Biochemist: The target is a multi-ubiquitin domain-containing protein from Domibacillus epiphyticus: MITLTKNKDLNLTVVNIEEHSKEGKPVPKHNVNYKFRVDKIMVVSETRFLTGRNILIKAGLVPPDNYRLDMKLKGGSTRKIELDEEVDFATPGLERFLTLPLDQTEGTCNGTIA

The starting design is a 72-residue minibinder: SLFDMYAEVARDELRQKLRENGIRQASEKEFMSLFRKAWEEVEKEKGSPKKIKAQDVQKAFSKLFLEELAKQ

This is the structural model for those sequences.
């Protein structure tokens, strides 16, 4: 019904993942939007799960195959996210995302083979 | 293409939202009809396909899809 379709317009409940992680608060698993950073780019996901590929695409980093994606966890550690790996935005300690361009094939390996 | 990449993201997000709300999944035809309409609306606003961002199309698509659900 109309009331059910208006939940996005009436209640823009946006959870900042980084803030929740720093405060030790669990990120809700339902009925919220998820706000996070990919490098300096603010991204909002309307769903709890996105693949690494889709995270990159939403951040405007296309084609996604040209980028490495990592998550940064509370405590400073990082973990690589594969393009086909689903990321749960309710993951405890998840703070933000970092990328590295993968242009190395042009500059790194041709010196020994060619 | 940007169109194909943005469509994939939108399809995945829609699938999750419908599942969470106990709503039947949209057929590929239904999805693509609305997604293409959303793309065209954003393209008209931006003036160029190159200026279209994924989140612009996703916002337009979510609005059109909610309007479609309201008809049912």
């Amino acid at each position: 019904m109309i009331t059910l379709t208006k939940n996005k317009d009436l209640n823009l409940t946006v959870v900042n993942i980084e803030e929740h992680s720093k405060e030790g608060k669990p990120v809700p698993k339902h009925n919220v939007n998820y706000k996070f950073r990919v490098d300096k780019i603010m991204v909002v996901s309307e769903t709890r799960f996105l693949t690494g590929r889709n995270i990159l695409i939403k951040a405007g980093l296309v084609p996604p195959d040209n980028y490495r994606l990592d998550m940064k966890l509370k405590g400073g550690s990082t973990r690589k996210i594969e393009l086909d790996e689903e990321v749960d935005f309710a993951t405890p300690g998840l703070e933000r995302f970092l990328t590295l361009p993968l242009d190395q094939t042009e500059g790194t390996c041709n010196g020994t083979i060619a | 293409s940007l169109f194909d990449m943005y469509a994939e993201v939108a399809r995945d997000e829609l699938r999750q939202k419908l599942r969470e709300n106990g709503i039947r999944q949209a057929s590929e035809k239904e999805f693509m009809s609305l997604f293409r309409k959303a793309w065209e609306e954003v393209e008209k606003e931006k003036g160029s396909p190159k200026k279209i961002k994924a989140q612009d199309v996703q916002k337009a698509f979510s609005k059109l899809f909610l309007e479609e659900l309201a008809k049912q």

How does it sit?

Structural biologist: All structures and outcomes here are model predictions, not experimental results. The binder's first helix lays Leu2, Met5, Tyr6 and Val9 across target Asn54, Ile57, Lys58 and Val62. Further along, its Glu13, Gln16 and Lys17 meet the target around Glu46, Thr47 and Phe49. From helix 3, Ser62 hydrogen-bonds to target Glu46.

Biochemist: Do E8R, E13K and S62T do anything to binding?

Structural biologist: Yes, they are predicted to weaken it greatly, leaving no reliable pose. Binder Glu13 forms a salt bridge with target Lys58, which lysine would probably repel. Binder Glu8 only grazes target Asn54, and Thr62 keeps a hydroxyl, but their effects can't be separated.

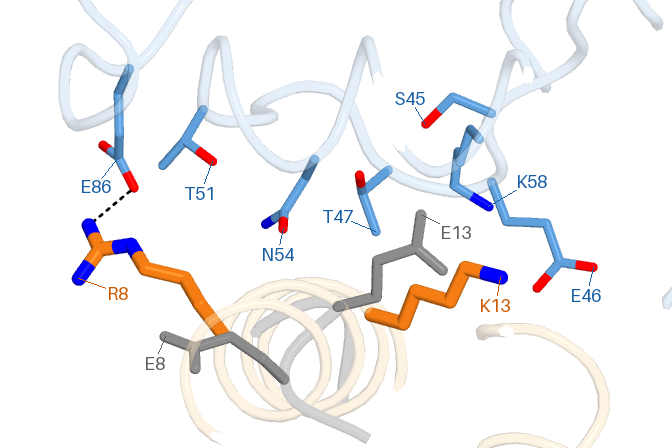
E13K and E8R near target Glu46, Asn54 and Lys58, with old side chains gray, new ones orange and target residues blue. These views use one predicted model apiece and draw its polar contacts as dashes; the description keeps to bonds found in a majority of the models.

Biochemist: My colleague thinks Y6L, E13S and A54W bind more poorly than the baseline. True?

Structural biologist: Yes, far more poorly in the prediction, with no dependable placement. Serine cannot make the salt bridge, leucine offers target Ile57 less surface than tyrosine, and tryptophan may crowd target Ile57 and Lys58.

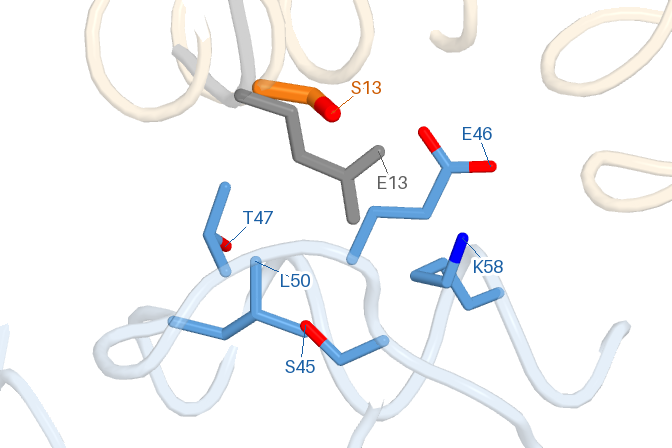
E13S overlaid on the baseline pose, near target Glu46, Thr47 and Lys58.

Biochemist: Is the E8D, Q16I, Q55F mutant an improvement?

Structural biologist: No, it's a large predicted step backward, and its position is uncertain. Binder Gln16 hydrogen-bonds to the backbone of target Phe49, which isoleucine's side chain cannot do. The other two positions make only glancing contacts beforehand.

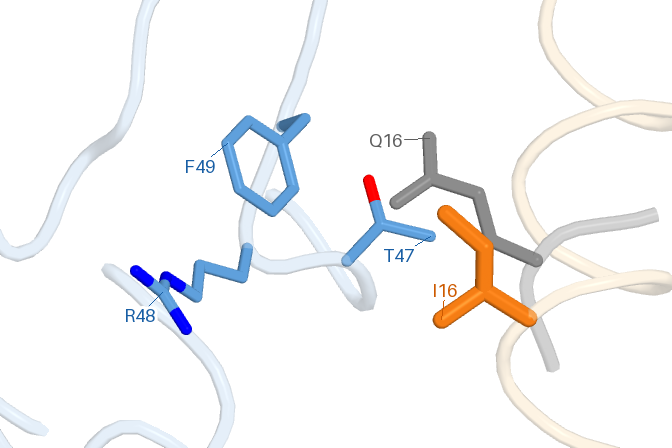
Q16I beside target Thr47, Arg48 and Phe49.

Biochemist: Do V9D and Q16V change binding?

Structural biologist: Yes, predicted binding drops sharply, without a credible pose. Binder Val9 nestles against target Asn54, Ile57 and Lys58, where burying a charge is probably costly. Val16 also lacks glutamine's hydrogen-bonding amide.

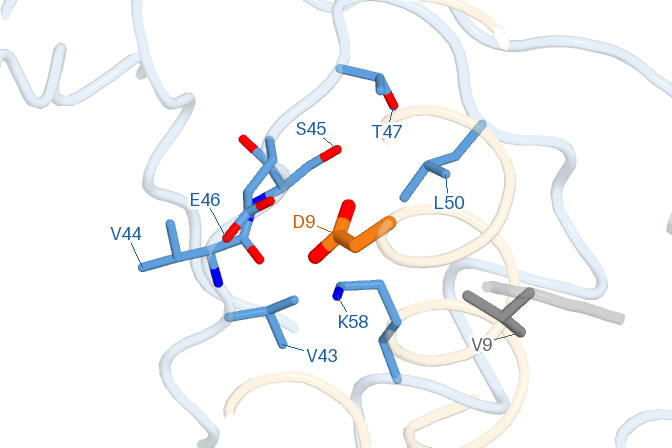
V9D overlaid on the baseline pose, near target Val44, Leu50 and Lys58.

Biochemist: Is my colleague right that Y6L with Q16L binds more poorly?

Structural biologist: Yes, the modelled loss is large, and docking is unreliable. The mutant gives up both the aromatic ring against target Ile57 and the amide facing target Phe49.

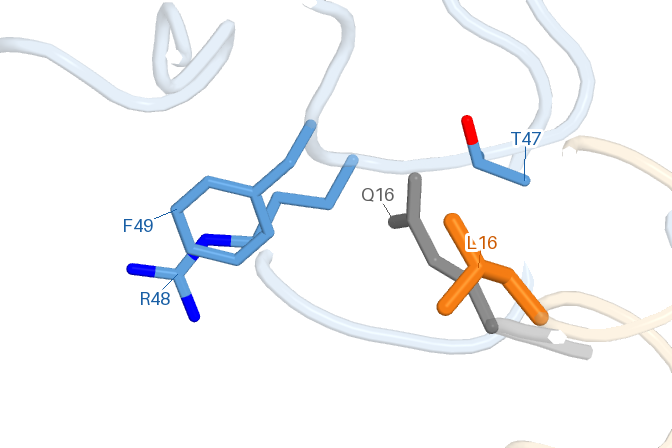
Q16L beside target Thr47, Arg48 and Phe49.

Biochemist: Do L2F, Q55V and A70L improve on the baseline?

Structural biologist: No, they are computed to be far worse, with no trustworthy pose. Phenylalanine may fit target Val62 less well than Leu2 does. Binder Gln55 only brushes the target and Ala70 has no lasting contact, so the contacts explain little.

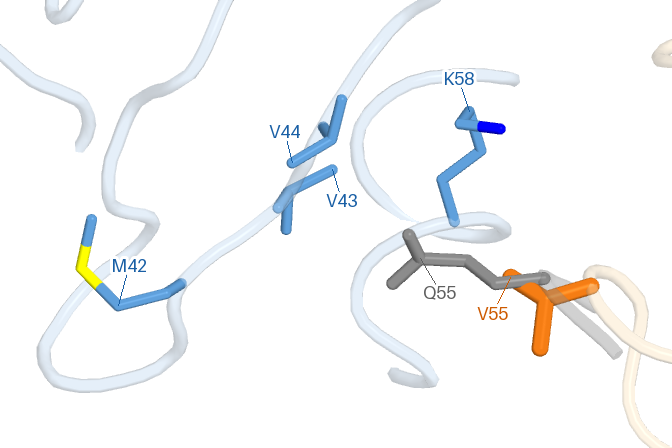
Q55V near target Met42, Val43, Val44 and Lys58.

Biochemist: Do K17R and Q55L have any effect?

Structural biologist: Not really, the prediction is neutral. Arg17 keeps lysine's salt bridge with target Glu46 and also reaches Leu10, while Leu55 rests on target Val44. Binder Gln16 stops packing against target Phe49, perhaps offsetting those gains. The baseline stays.

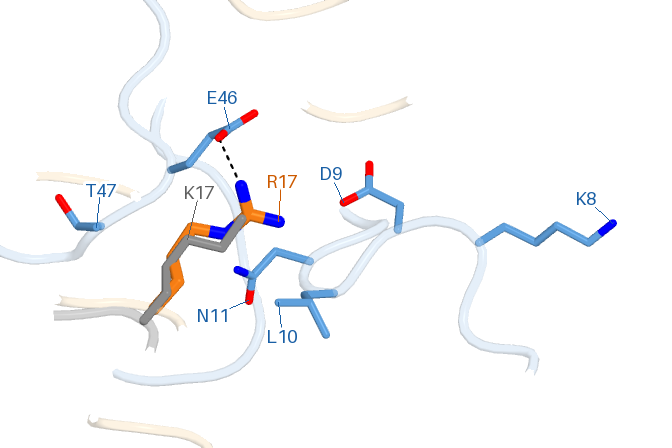
K17R near target Leu10, Glu46 and Thr47.

Biochemist: My colleague expects poorer binding from M5Y, Q16L and Q55V. Is that so?

Structural biologist: Yes, it is predicted to be weaker. Tyr5 keeps methionine's contacts and adds target Pro63 and Pro64. However, Leu16 retains only target Thr47, losing the Phe49 hydrogen bond, and Val55 makes no consistent contact. Extra packing apparently doesn't compensate.

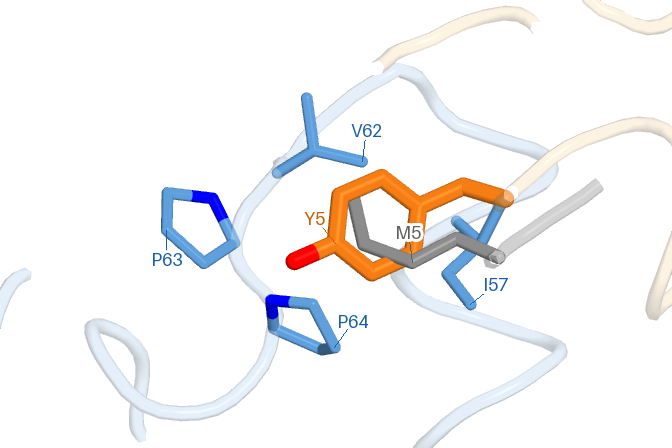
M5Y beside target Ile57, Val62, Pro63 and Pro64.

Biochemist: Is E13Q with E20L an improvement?

Structural biologist: No, it's a major predicted setback, with no settled pose. Glutamine keeps glutamate's shape without its charge, suggesting that the salt bridge to target Lys58 matters. Binder Glu20 only skims target Lys29 and His30, though its loss could contribute.

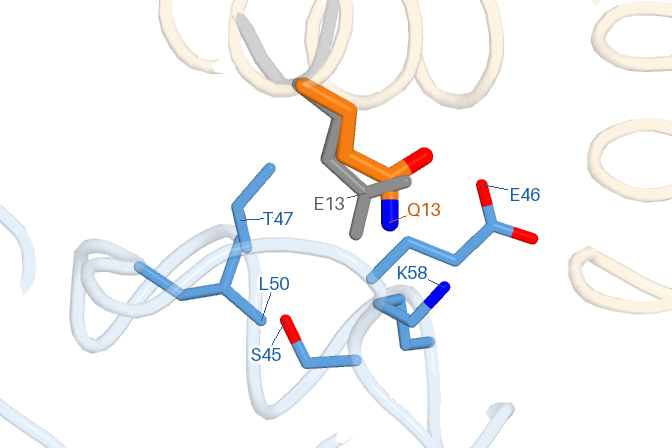
E13Q overlaid on the baseline pose, near target Glu46, Thr47 and Lys58.

Biochemist: Do Y6A, K17R and E20K affect binding?

Structural biologist: Yes, modelled binding weakens severely, and placement is doubtful. Arg17 is tolerated in the earlier mutant, so I suspect the lost ring against target Ile57, or the new positive charge near target Lys29.

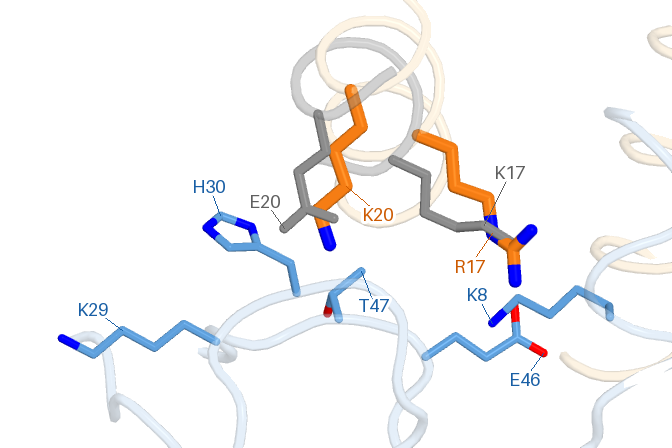
K17R and E20K overlaid on the baseline pose, near target Lys29, His30 and Glu46.

Biochemist: Do L2K, E13K and K17Y bind more poorly, as my colleague thinks?

Structural biologist: Yes, much more poorly by prediction, with no convincing pose. The substitutions remove the salt-bridge partners of target Lys58 and Glu46, and put a charge beside its hydrophobic Val62.

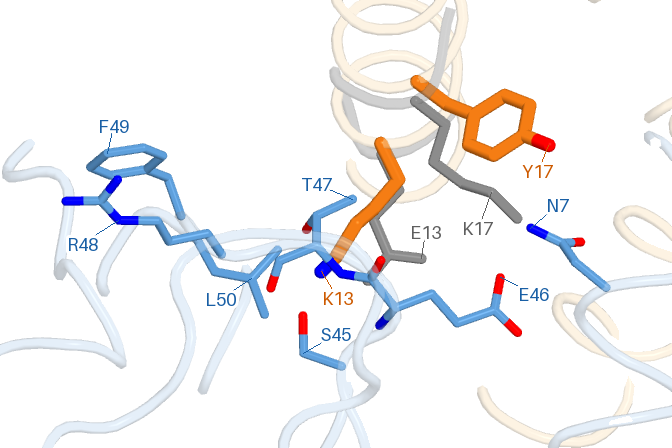
E13K and K17Y overlaid on the baseline pose, near target Glu46, Thr47 and Phe49.

Biochemist: Is the P49A, S62R mutant an improvement?

Structural biologist: Yes, a predicted improvement. Where Ser62 offers target Glu46 a hydrogen bond, Arg62 lies against it and forms a salt bridge. That is the likelier cause, although binder position 49, in a loop without stable target contact, could act indirectly. Both substitutions enter the baseline.

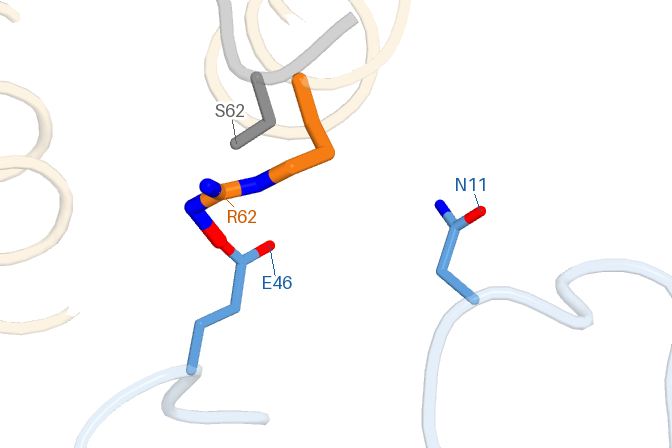
S62R near target Asn11 and Glu46.

Biochemist: Do A10V, E41I and L66R do anything on top of that?

Structural biologist: Yes, they strengthen predicted binding. Binder Leu66 has no regular target contact, whereas Arg66 leans on target Leu10 and hydrogen-bonds to Asn11, uses that suit its long chain and polar tip. Val10 and Ile41 stay off the interface but may adjust the helices. Binder Met5, Lys17 and Gln55 also gain packing against target Pro64, Asp9 and Lys58, respectively. All three substitutions carry forward, sharing the credit.

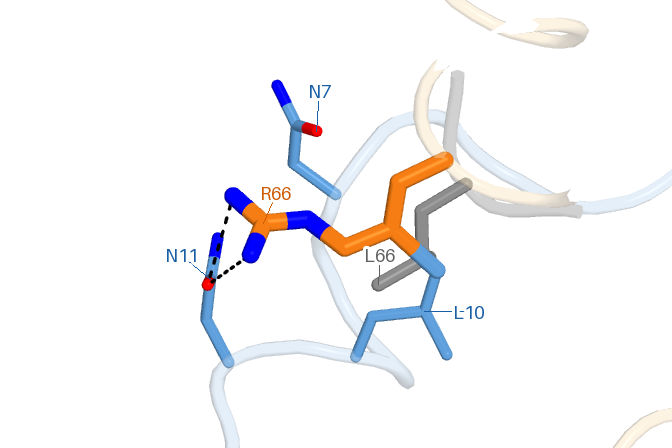
L66R near target Asn7, Leu10 and Asn11, with the previous binder overlaid on the new pose.

Biochemist: My colleague thinks M5I, Q16F and Q72A bind more poorly than this baseline. Do they?

Structural biologist: Yes, far more poorly in the model. Phe16 spreads over target Phe49, Leu50, Thr51 and Glu86 but forfeits the backbone hydrogen bond. Ile5 misses target Pro64, and Ala72 loses only fleeting contacts. The binder shifts, and its Glu13 loses a hydrogen bond to the target Glu46 backbone. Even a new salt bridge from binder Glu8 to target Arg53 seems insufficient compensation.

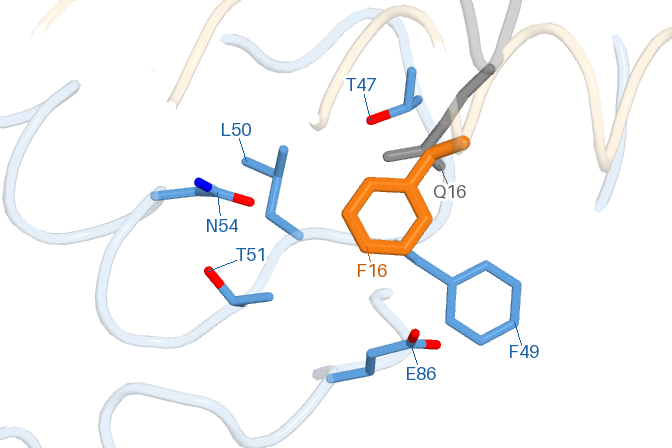
Q16F near target Thr47, Phe49, Leu50 and Glu86.

Biochemist: Do M5N and E13H make a better binder?

Structural biologist: No, a far worse one in the prediction, with no reliable docking. Asparagine is short and polar for methionine's site on target Ile57, Val62 and Pro64. Histidine cannot supply the negative charge that pairs with target Lys58.

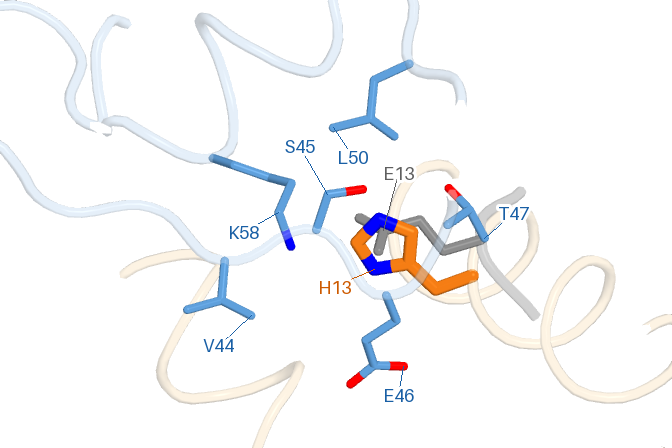
E13H overlaid on the baseline pose, near target Glu46, Leu50 and Lys58.

Biochemist: Do E13R and L18F alter binding?

Structural biologist: Yes, predicted binding falls steeply, and the pose is unresolved. Binder Leu18 makes no sustained target contact, so charge reversal beside target Lys58 is the stronger suspect, though Phe18 could disturb the fold.

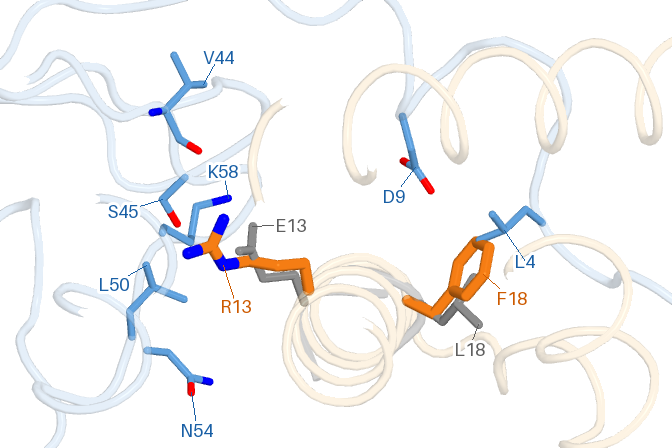
E13R and L18F overlaid on the baseline pose, with target Asp9, Leu50 and Lys58.

Biochemist: Which design is best overall?

Structural biologist: The one carrying A10V, E41I, P49A, S62R and L66R. It is predicted to bind far better than the start, with a confidently modelled interface: SLFDMYAEVVRDELRQKLRENGIRQASEKEFMSLFRKAWEIVEKEKGSAKKIKAQDVQKAFRKLFREELAKQ

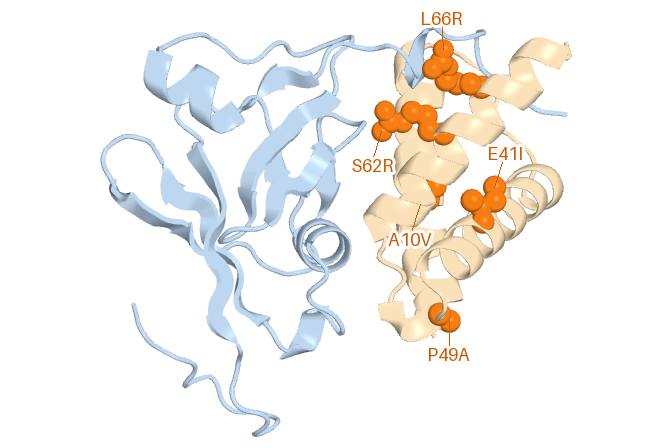
The final complex, with the target pale blue, the binder pale orange and side chains that differ from the start as orange spheres.

Biochemist: What does this target want from a binder?

Structural biologist: The predictions favor hydrophobic side chains at binder positions 2, 5, 6 and 9, covering target Ile57, Val62 and Pro64. They favor Glu13 against target Lys58, despite nearby Glu46, and Gln16 hydrogen-bonded to the target Phe49 backbone. Around target Glu46 they favor positive residues, lysine or arginine at 17 and arginine at 62, with Arg66 reaching target Leu10 and Asn11.

They disfavor removing or reversing the charge at 13, making 16 hydrophobic, shrinking Tyr6, and adding polar groups to the hydrophobic patch. Since every mutant combines substitutions, these preferences remain inferences.